Scientist: The target is a thioester dehydrase family protein from Terasakiella, possibly one domain of it, and the binder is a 64-residue minibinder.

Target: MWKESKQEPDILAERHQGTLIELDLCPQSDLFQFQGHFPEQPILPGVGQLDWAVRFATDRFSLTQTIAEISQLKFRDLMLPEVQITLKLDLQKEKNRVVFSYTSGEKTFSSGIIKLSDQ

Starting design: QRLRRFRITVRSADGRTRRLSPNQRRILERLFEARGVEEVTIDIYPLADGEIEIRLRFTPAEAR

Structure prediction before any mutation:
Amino acid sequence: MWKESKQEPDILAERHQGTLIELDLCPQSDLFQFQGHFPEQPILPGVGQLDWAVRFATDRFSLTQTIAEISQLKFRDLMLPEVQITLKLDLQKEKNRVVFSYTSGEKTFSSGIIKLSDQ
Amino acid sequence: QRLRRFRITVRSADGRTRRLSPNQRRILERLFEARGVEEVTIDIYPLADGEIEIRLRFTPAEAR
Repeated sequence: MWKESKQEPDILAERHQGTLIELDLCPQSDLFQFQGHFPEQPILPGVGQLDWAVRFATDRFSLTQTIAEISQLKFRDLMLPEVQITLKLDLQKEKNRVVFSYTSGEKTFSSGIIKLSDQ
Repeated sequence: QRLRRFRITVRSADGRTRRLSPNQRRILERLFEARGVEEVTIDIYPLADGEIEIRLRFTPAEAR
């Protein structure tokens, strides 16, 4: 059902190269994440950005490890409804982590590191 | 049992007040339930040049 997908962004394109995955996303204005954040200016909350990064990384890399920590989270610019962005996911197996960023061209909206458990 | 250690703690070292909205809290709770996490601590640290860094630490549910 269309209503059941209101919590996930539209995926416009997807690219895979080795351990790098890029997702071109469009955060639709009617997403749950925008409700109440904020009435006069919808802004995708940081926890929503994190949620998508974790979910896409887990699904696309078929991760079975638990997440021990998320670190170096930085929010440099606001993510707005209907503005296309690219989520970059880089699985660094030797370091047991996924590095992510939300970008548009050379602009970085946010970034962080998902550290996986050692086992 | 209602005495789970499942909780979300937000701490800010830069003196700025941060609060999770009900929707933000629900997003984190949904994410943690899916991954067997019982505790999340969110630390907000000031960095050089006025930037901030955020760190989330997860405590998994106890294995027996």

How does the binder sit?

Colleague: All structures and effects on binding here are computed, with no experimental test. The binder's first helix lays Ile27, Leu28 and Leu31 across target Phe32, Val47, Asp51 and Val54. Its third strand pairs with the target, with backbone hydrogen bonds from binder Ile54, Leu56 and Phe58 to target Leu73, Ile70 and Ala68, respectively.

Scientist: Tell me if I52T+L56K+F58M compromises binding.

Colleague: Yes, predicted binding is severely compromised, and the mutant has no reliable placement. Binder Ile52 only grazes the target, but Leu56 rests against target Leu50, and Phe58 covers target Ile67 through Ile70. Putting charged lysine in that greasy setting may be costly, though the three effects can't be separated.

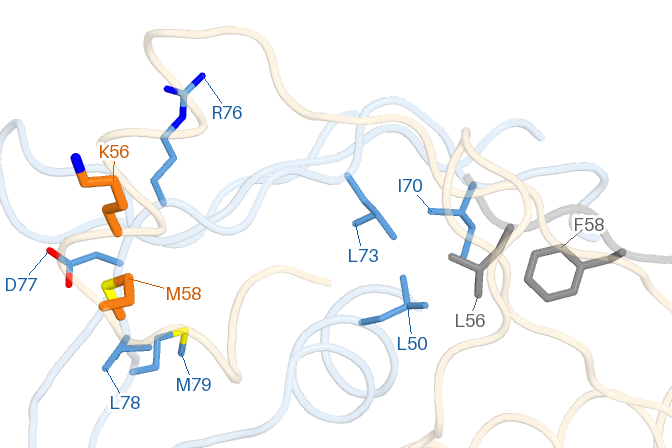
F58M and L56K, overlaid on the earlier pose near target Leu50, Ile70 and Leu73, with old side chains gray, new ones orange and target residues blue. The close-ups each come from a single predicted structure, whose polar contacts are dashed; the text counts only contacts that most of the models share.

Scientist: Would you expect L31F+R35K+F58W to help this binder engage the target?

Colleague: No, it should hinder engagement. Binder Phe31 loses leucine's contact with target Arg55, and Lys35 lacks arginine's hydrogen bond to target Thr58. Trp58 covers the same residues as phenylalanine but gives up the backbone bond to target Ala68. Any of these losses could matter.

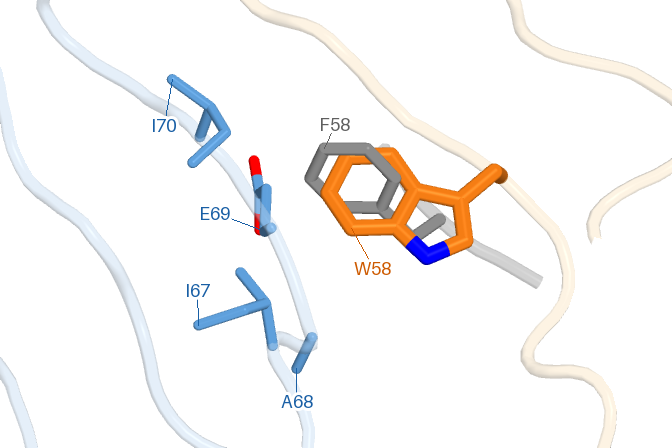
F58W beside target Ile67, Ala68, Glu69 and Ile70.

Scientist: Would Q24F+R55N+F58N make the binder better?

Colleague: Probably not; it looks far worse, with no dependable pose. Binder Gln24 normally meets target Pro45 and Val47. Neutral asparagine cannot reproduce binder Arg55's salt bridge to target Glu69, and it offers much less nonpolar surface than Phe58, so the strand may lose two supports together.

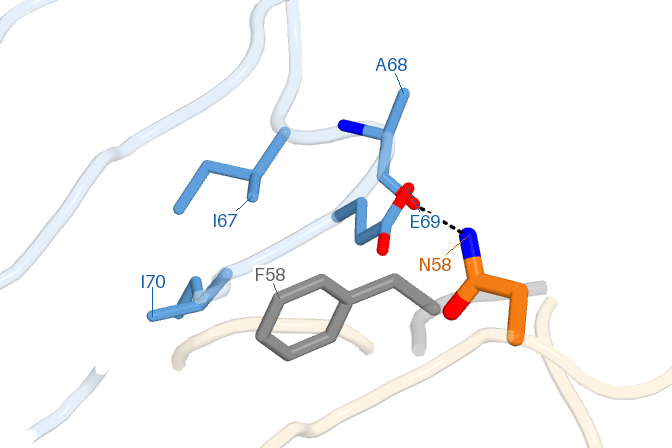
F58N near target Ile67, Ala68, Glu69 and Ile70.

Scientist: Tell me if L20E compromises binding.

Colleague: Yes, it is predicted to weaken. Binder Leu20 brushes target Val47, whereas glutamate finds no lasting partner. Binder Arg19 gains a salt bridge to target Glu40, but binder Leu31 loses touch with target Arg55. These contacts don't clearly explain the decline.

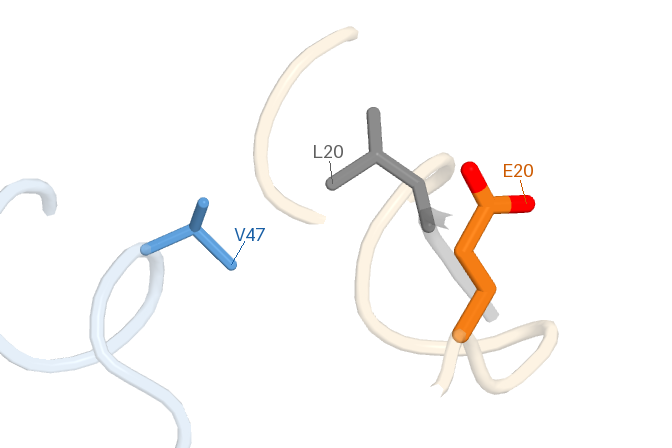
L20E near target Val47.

Scientist: Would you expect R35K+R55Y+L56I to help engagement?

Colleague: No, it should hinder it, and the docking becomes uncertain. The mutations replace the binder's partners for target Thr58, Glu69 and Leu50. Tyrosine cannot form the salt bridge, and isoleucine branches closer to the backbone than leucine, which might alter the fit.

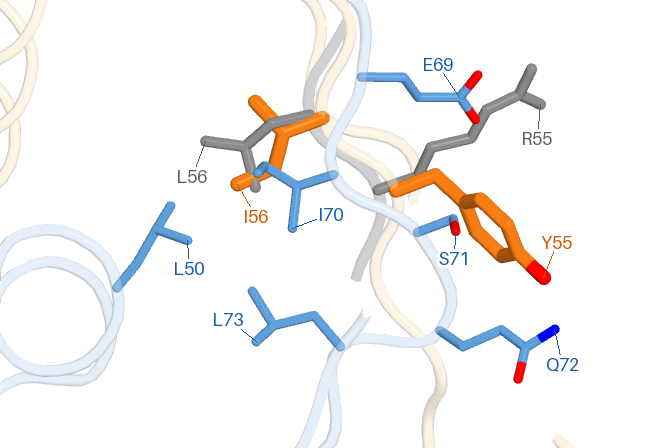
L56I and R55Y near target Leu50, Glu69, Ile70 and Ser71.

Scientist: Would I27F+L28Y+E53S make the binder better?

Colleague: Probably not; it looks worse and settles into no trustworthy position. Binder Ile27 nestles among target Phe32, Val47, Gly48 and Asp51, and binder Leu28 also meets Val47. Two rings may crowd that patch, although shortening binder Glu53, which touches target Gln72, could contribute.

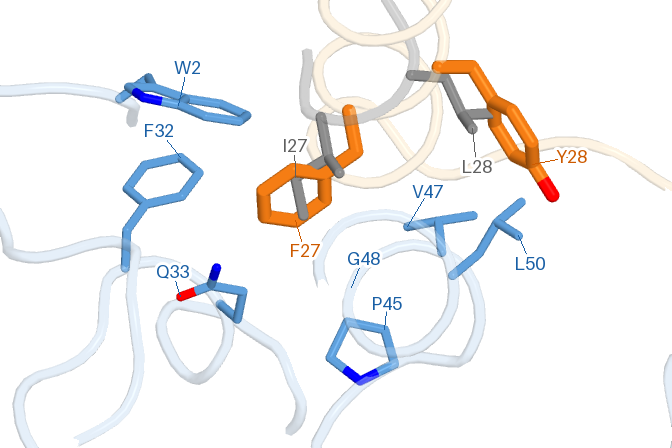
I27F and L28Y near target Phe32, Pro45, Val47 and Gly48.

Scientist: Tell me if Q24A+L28F+L56Y compromises binding.

Colleague: Yes, modelled binding suffers, again without a clear pose. Alanine trims a side chain that reaches target Pro45 and Val47, while rings replace the leucines facing target Val47 and Leu50. I suspect those sites suit leucine's shape, but no mutation is isolated.

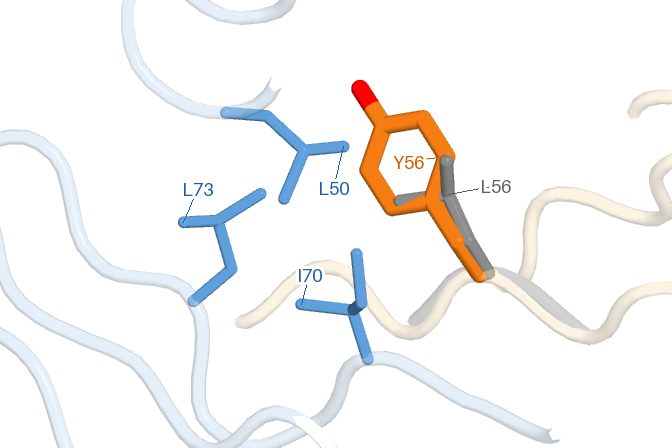
L56Y near target Leu50, Ile70 and Leu73.

Scientist: Would you expect L31E to help this binder engage the target?

Colleague: Yes, it should help greatly, and this becomes the best design so far. Glutamate keeps leucine's contacts with target Asp51, Val54 and Arg55 and adds a salt bridge to that arginine. Binder Phe32 also comes to rest on target Leu50 and Val54. These gains apparently outweigh having a like charge beside Asp51.

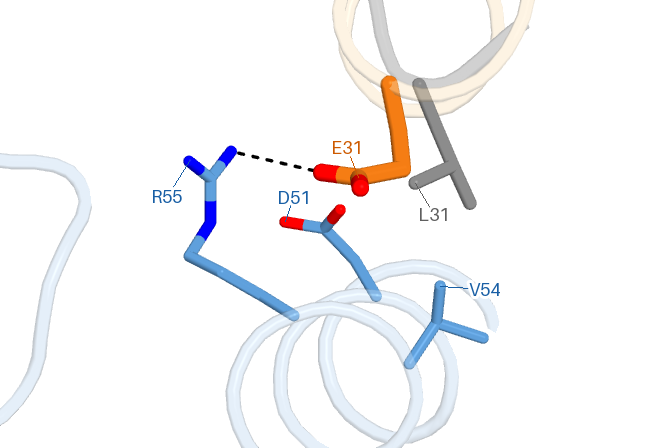
L31E beside target Asp51, Val54 and Arg55.

Scientist: With L31E carried forward, would I27W+E31M+F58P make the binder better?

Colleague: Probably not; it looks far worse. Binder Met31 cannot keep the salt bridge to target Arg55. Trp27 reaches target Gln7 but leaves Gln33 and Gly48. Pro58, with no amide hydrogen to donate, loses the backbone bond to target Ala68, along with contact with Glu69 and Ile70.

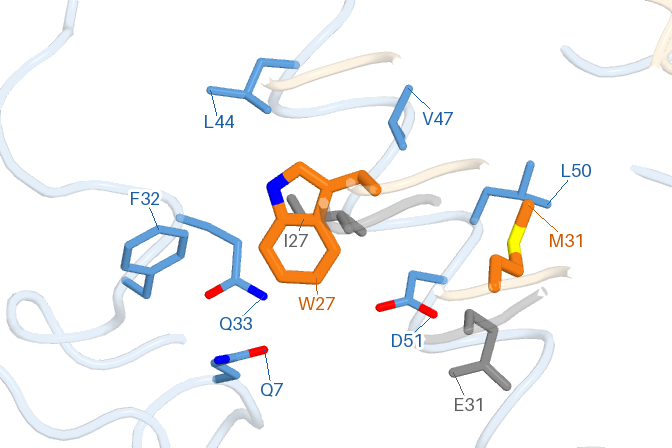
I27W and E31M near target Gln7, Phe32, Val47, Leu50 and Asp51.

Scientist: Tell me if N23Q+Q24E+I54L compromises binding.

Colleague: Yes, the prediction is weaker binding. Binder Gln23 shifts its hydrogen bond from the backbone of target Gln35 to that of Phe32, while binder Arg26 and Ile27 lose touch with that phenylalanine. Glu24 drops glutamine's hydrogen bond to target His37. Leu54 preserves isoleucine's contacts, so the helix seems the likelier cause.

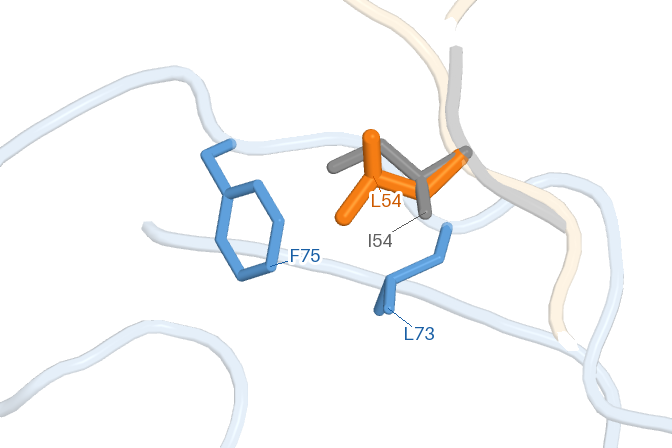
I54L beside target Leu73 and Phe75.

Scientist: Would you expect N23I+I54Y+R55K to help engagement?

Colleague: Yes, it should help, making this the best design so far. Binder Ile23 trades asparagine's hydrogen bond for broader contact with target Trp2, Phe32, Gln33 and His37, a largely aromatic patch that plausibly suits a nonpolar side chain. Tyr54 retains the contacts with target Leu73 and Phe75, and Lys55 keeps the Glu69 salt bridge while reaching Ser71. Binder Arg26 also pairs with target Glu4. The credit belongs to the set.

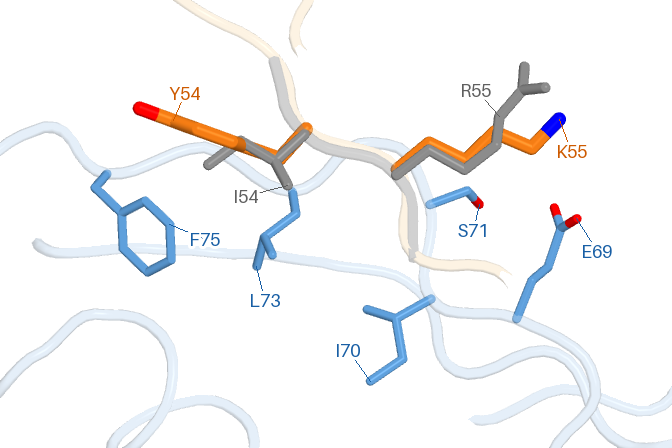
I54Y and R55K beside target Glu69, Ser71, Leu73 and Phe75.

Scientist: Keeping those three too, would L28E make the binder better?

Colleague: Probably not; it looks far worse, and the binder can no longer be placed convincingly. Binder Leu28 lies against target Val47, which offers a carboxylate no compensating charge. With tyrosine and phenylalanine also appearing in poorer mutants, I infer that this spot prefers a moderately sized nonpolar side chain.

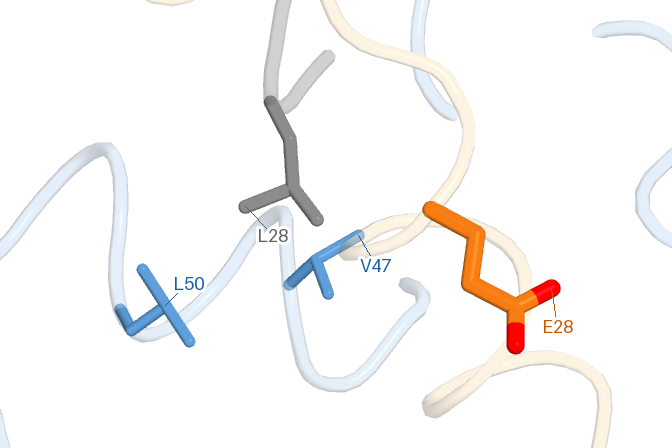
L28E, overlaid on the earlier pose near target Val47 and Leu50.

Scientist: Tell me if S21T compromises binding.

Colleague: No, predicted binding is intact, but no better, so the mutation isn't kept. Binder Ser21 skims target His37, and threonine skims Phe38 too. Binder Gln24 regains its hydrogen bond to His37, evidently to little effect.

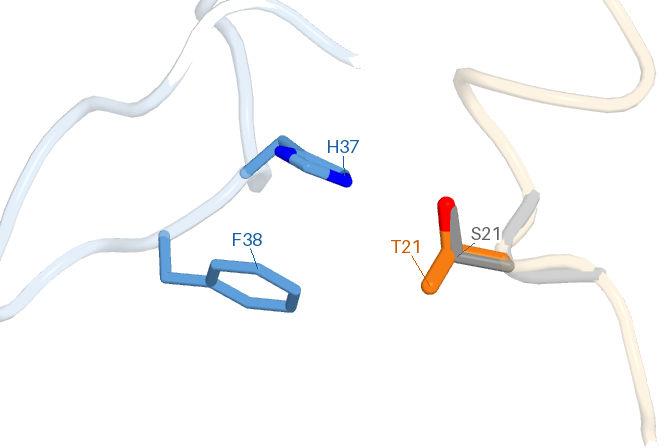
S21T near target His37 and Phe38.

Scientist: Would you expect R5P+Q24E+R57I to help engagement?

Colleague: No, predicted engagement seems unaffected, so the design stays as it is. Binder position 5 has no consistent target contact, and position 57 only grazes target Ala68 and Glu69 with either side chain. Glu24 keeps glutamine's contacts with target His37 and Val47 and adds Pro45.

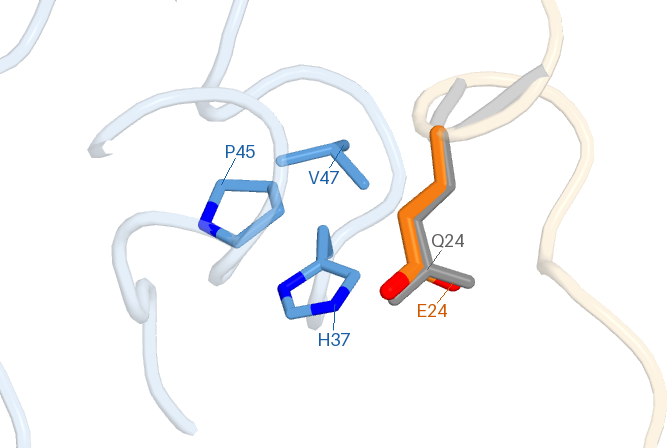
Q24E beside target His37, Pro45 and Val47.

Scientist: Would R5P alone make the binder better?

Colleague: Probably not; it looks unchanged and isn't adopted. Neither arginine nor proline in this binder loop steadily touches the target, which likely explains the indifference.

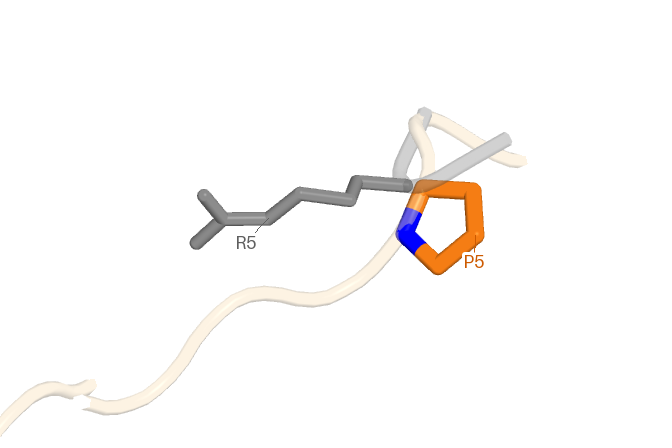
R5P, with no target residue close enough to be drawn.

Scientist: Tell me if S21T+Q24E+R35N compromises binding.

Colleague: Yes, computed binding declines. Binder Thr21 leans on target His37 and Phe38, and Glu24 again adds Pro45. But the shorter Asn35 loses arginine's hydrogen bond to target Thr58, and binder Phe32 leaves target Leu50. Since the first two mutations appeared in neutral mutants, R35N is the main suspect, though it isn't tested alone.

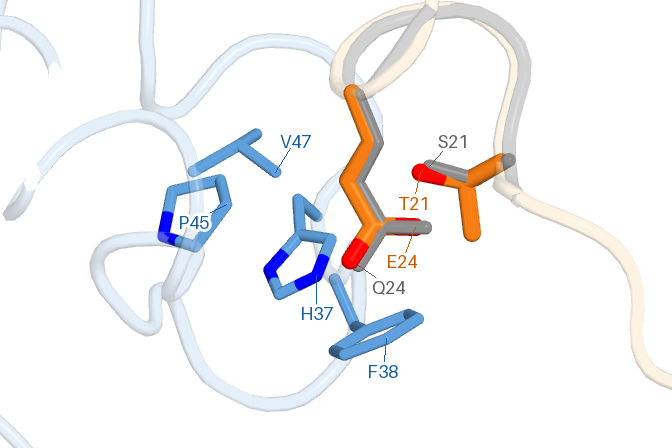
Q24E and S21T near target His37, Phe38, Pro45 and Val47.

Scientist: Which design comes out best overall?

Colleague: The one carrying N23I+L31E+I54Y+R55K. It is predicted to bind far better than the start, with a confidently modelled interface.

Final design: QRLRRFRITVRSADGRTRRLSPIQRRILEREFEARGVEEVTIDIYPLADGEIEYKLRFTPAEAR

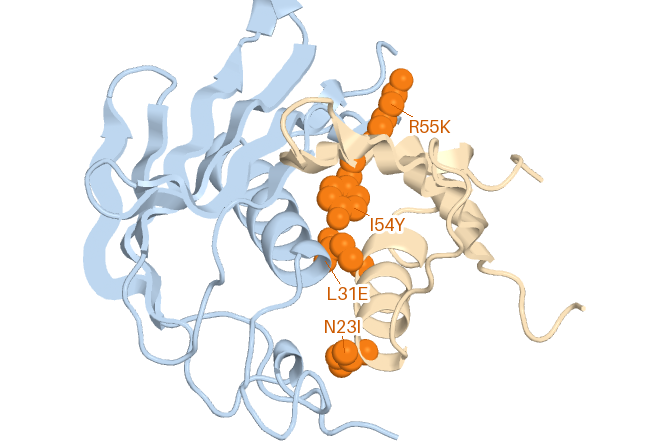
The final complex, with the target pale blue, the binder pale orange and side chains that differ from the start as orange spheres.

Scientist: So what does this target want from a binder?

Colleague: On the binder's helix, the predictions favor Glu31 opposite target Arg55, the clearest single gain, and aliphatic Ile27 and Leu28 around target Val47. Binder Phe32 covers target Leu50 and Val54, Arg26 and Arg30 pair with target Glu4, and Arg35, just past the helix, reaches target Thr58.

Along the binder's strand, they favor intact backbone pairing, Leu56 against target Leu50, Phe58 over target Ile67 to Ile70, and a positive charge at 55 for target Glu69. Binder Ile23 and Tyr54 suit the target's aromatic patches, though their support comes from a combined mutant.

They argue against glutamate at binder positions 20 and 28. Less certainly, since these changes came in groups, they discourage rings at 27, 28 and 56, shortening Arg35 and replacing Phe58, especially with a proline that interrupts the pairing.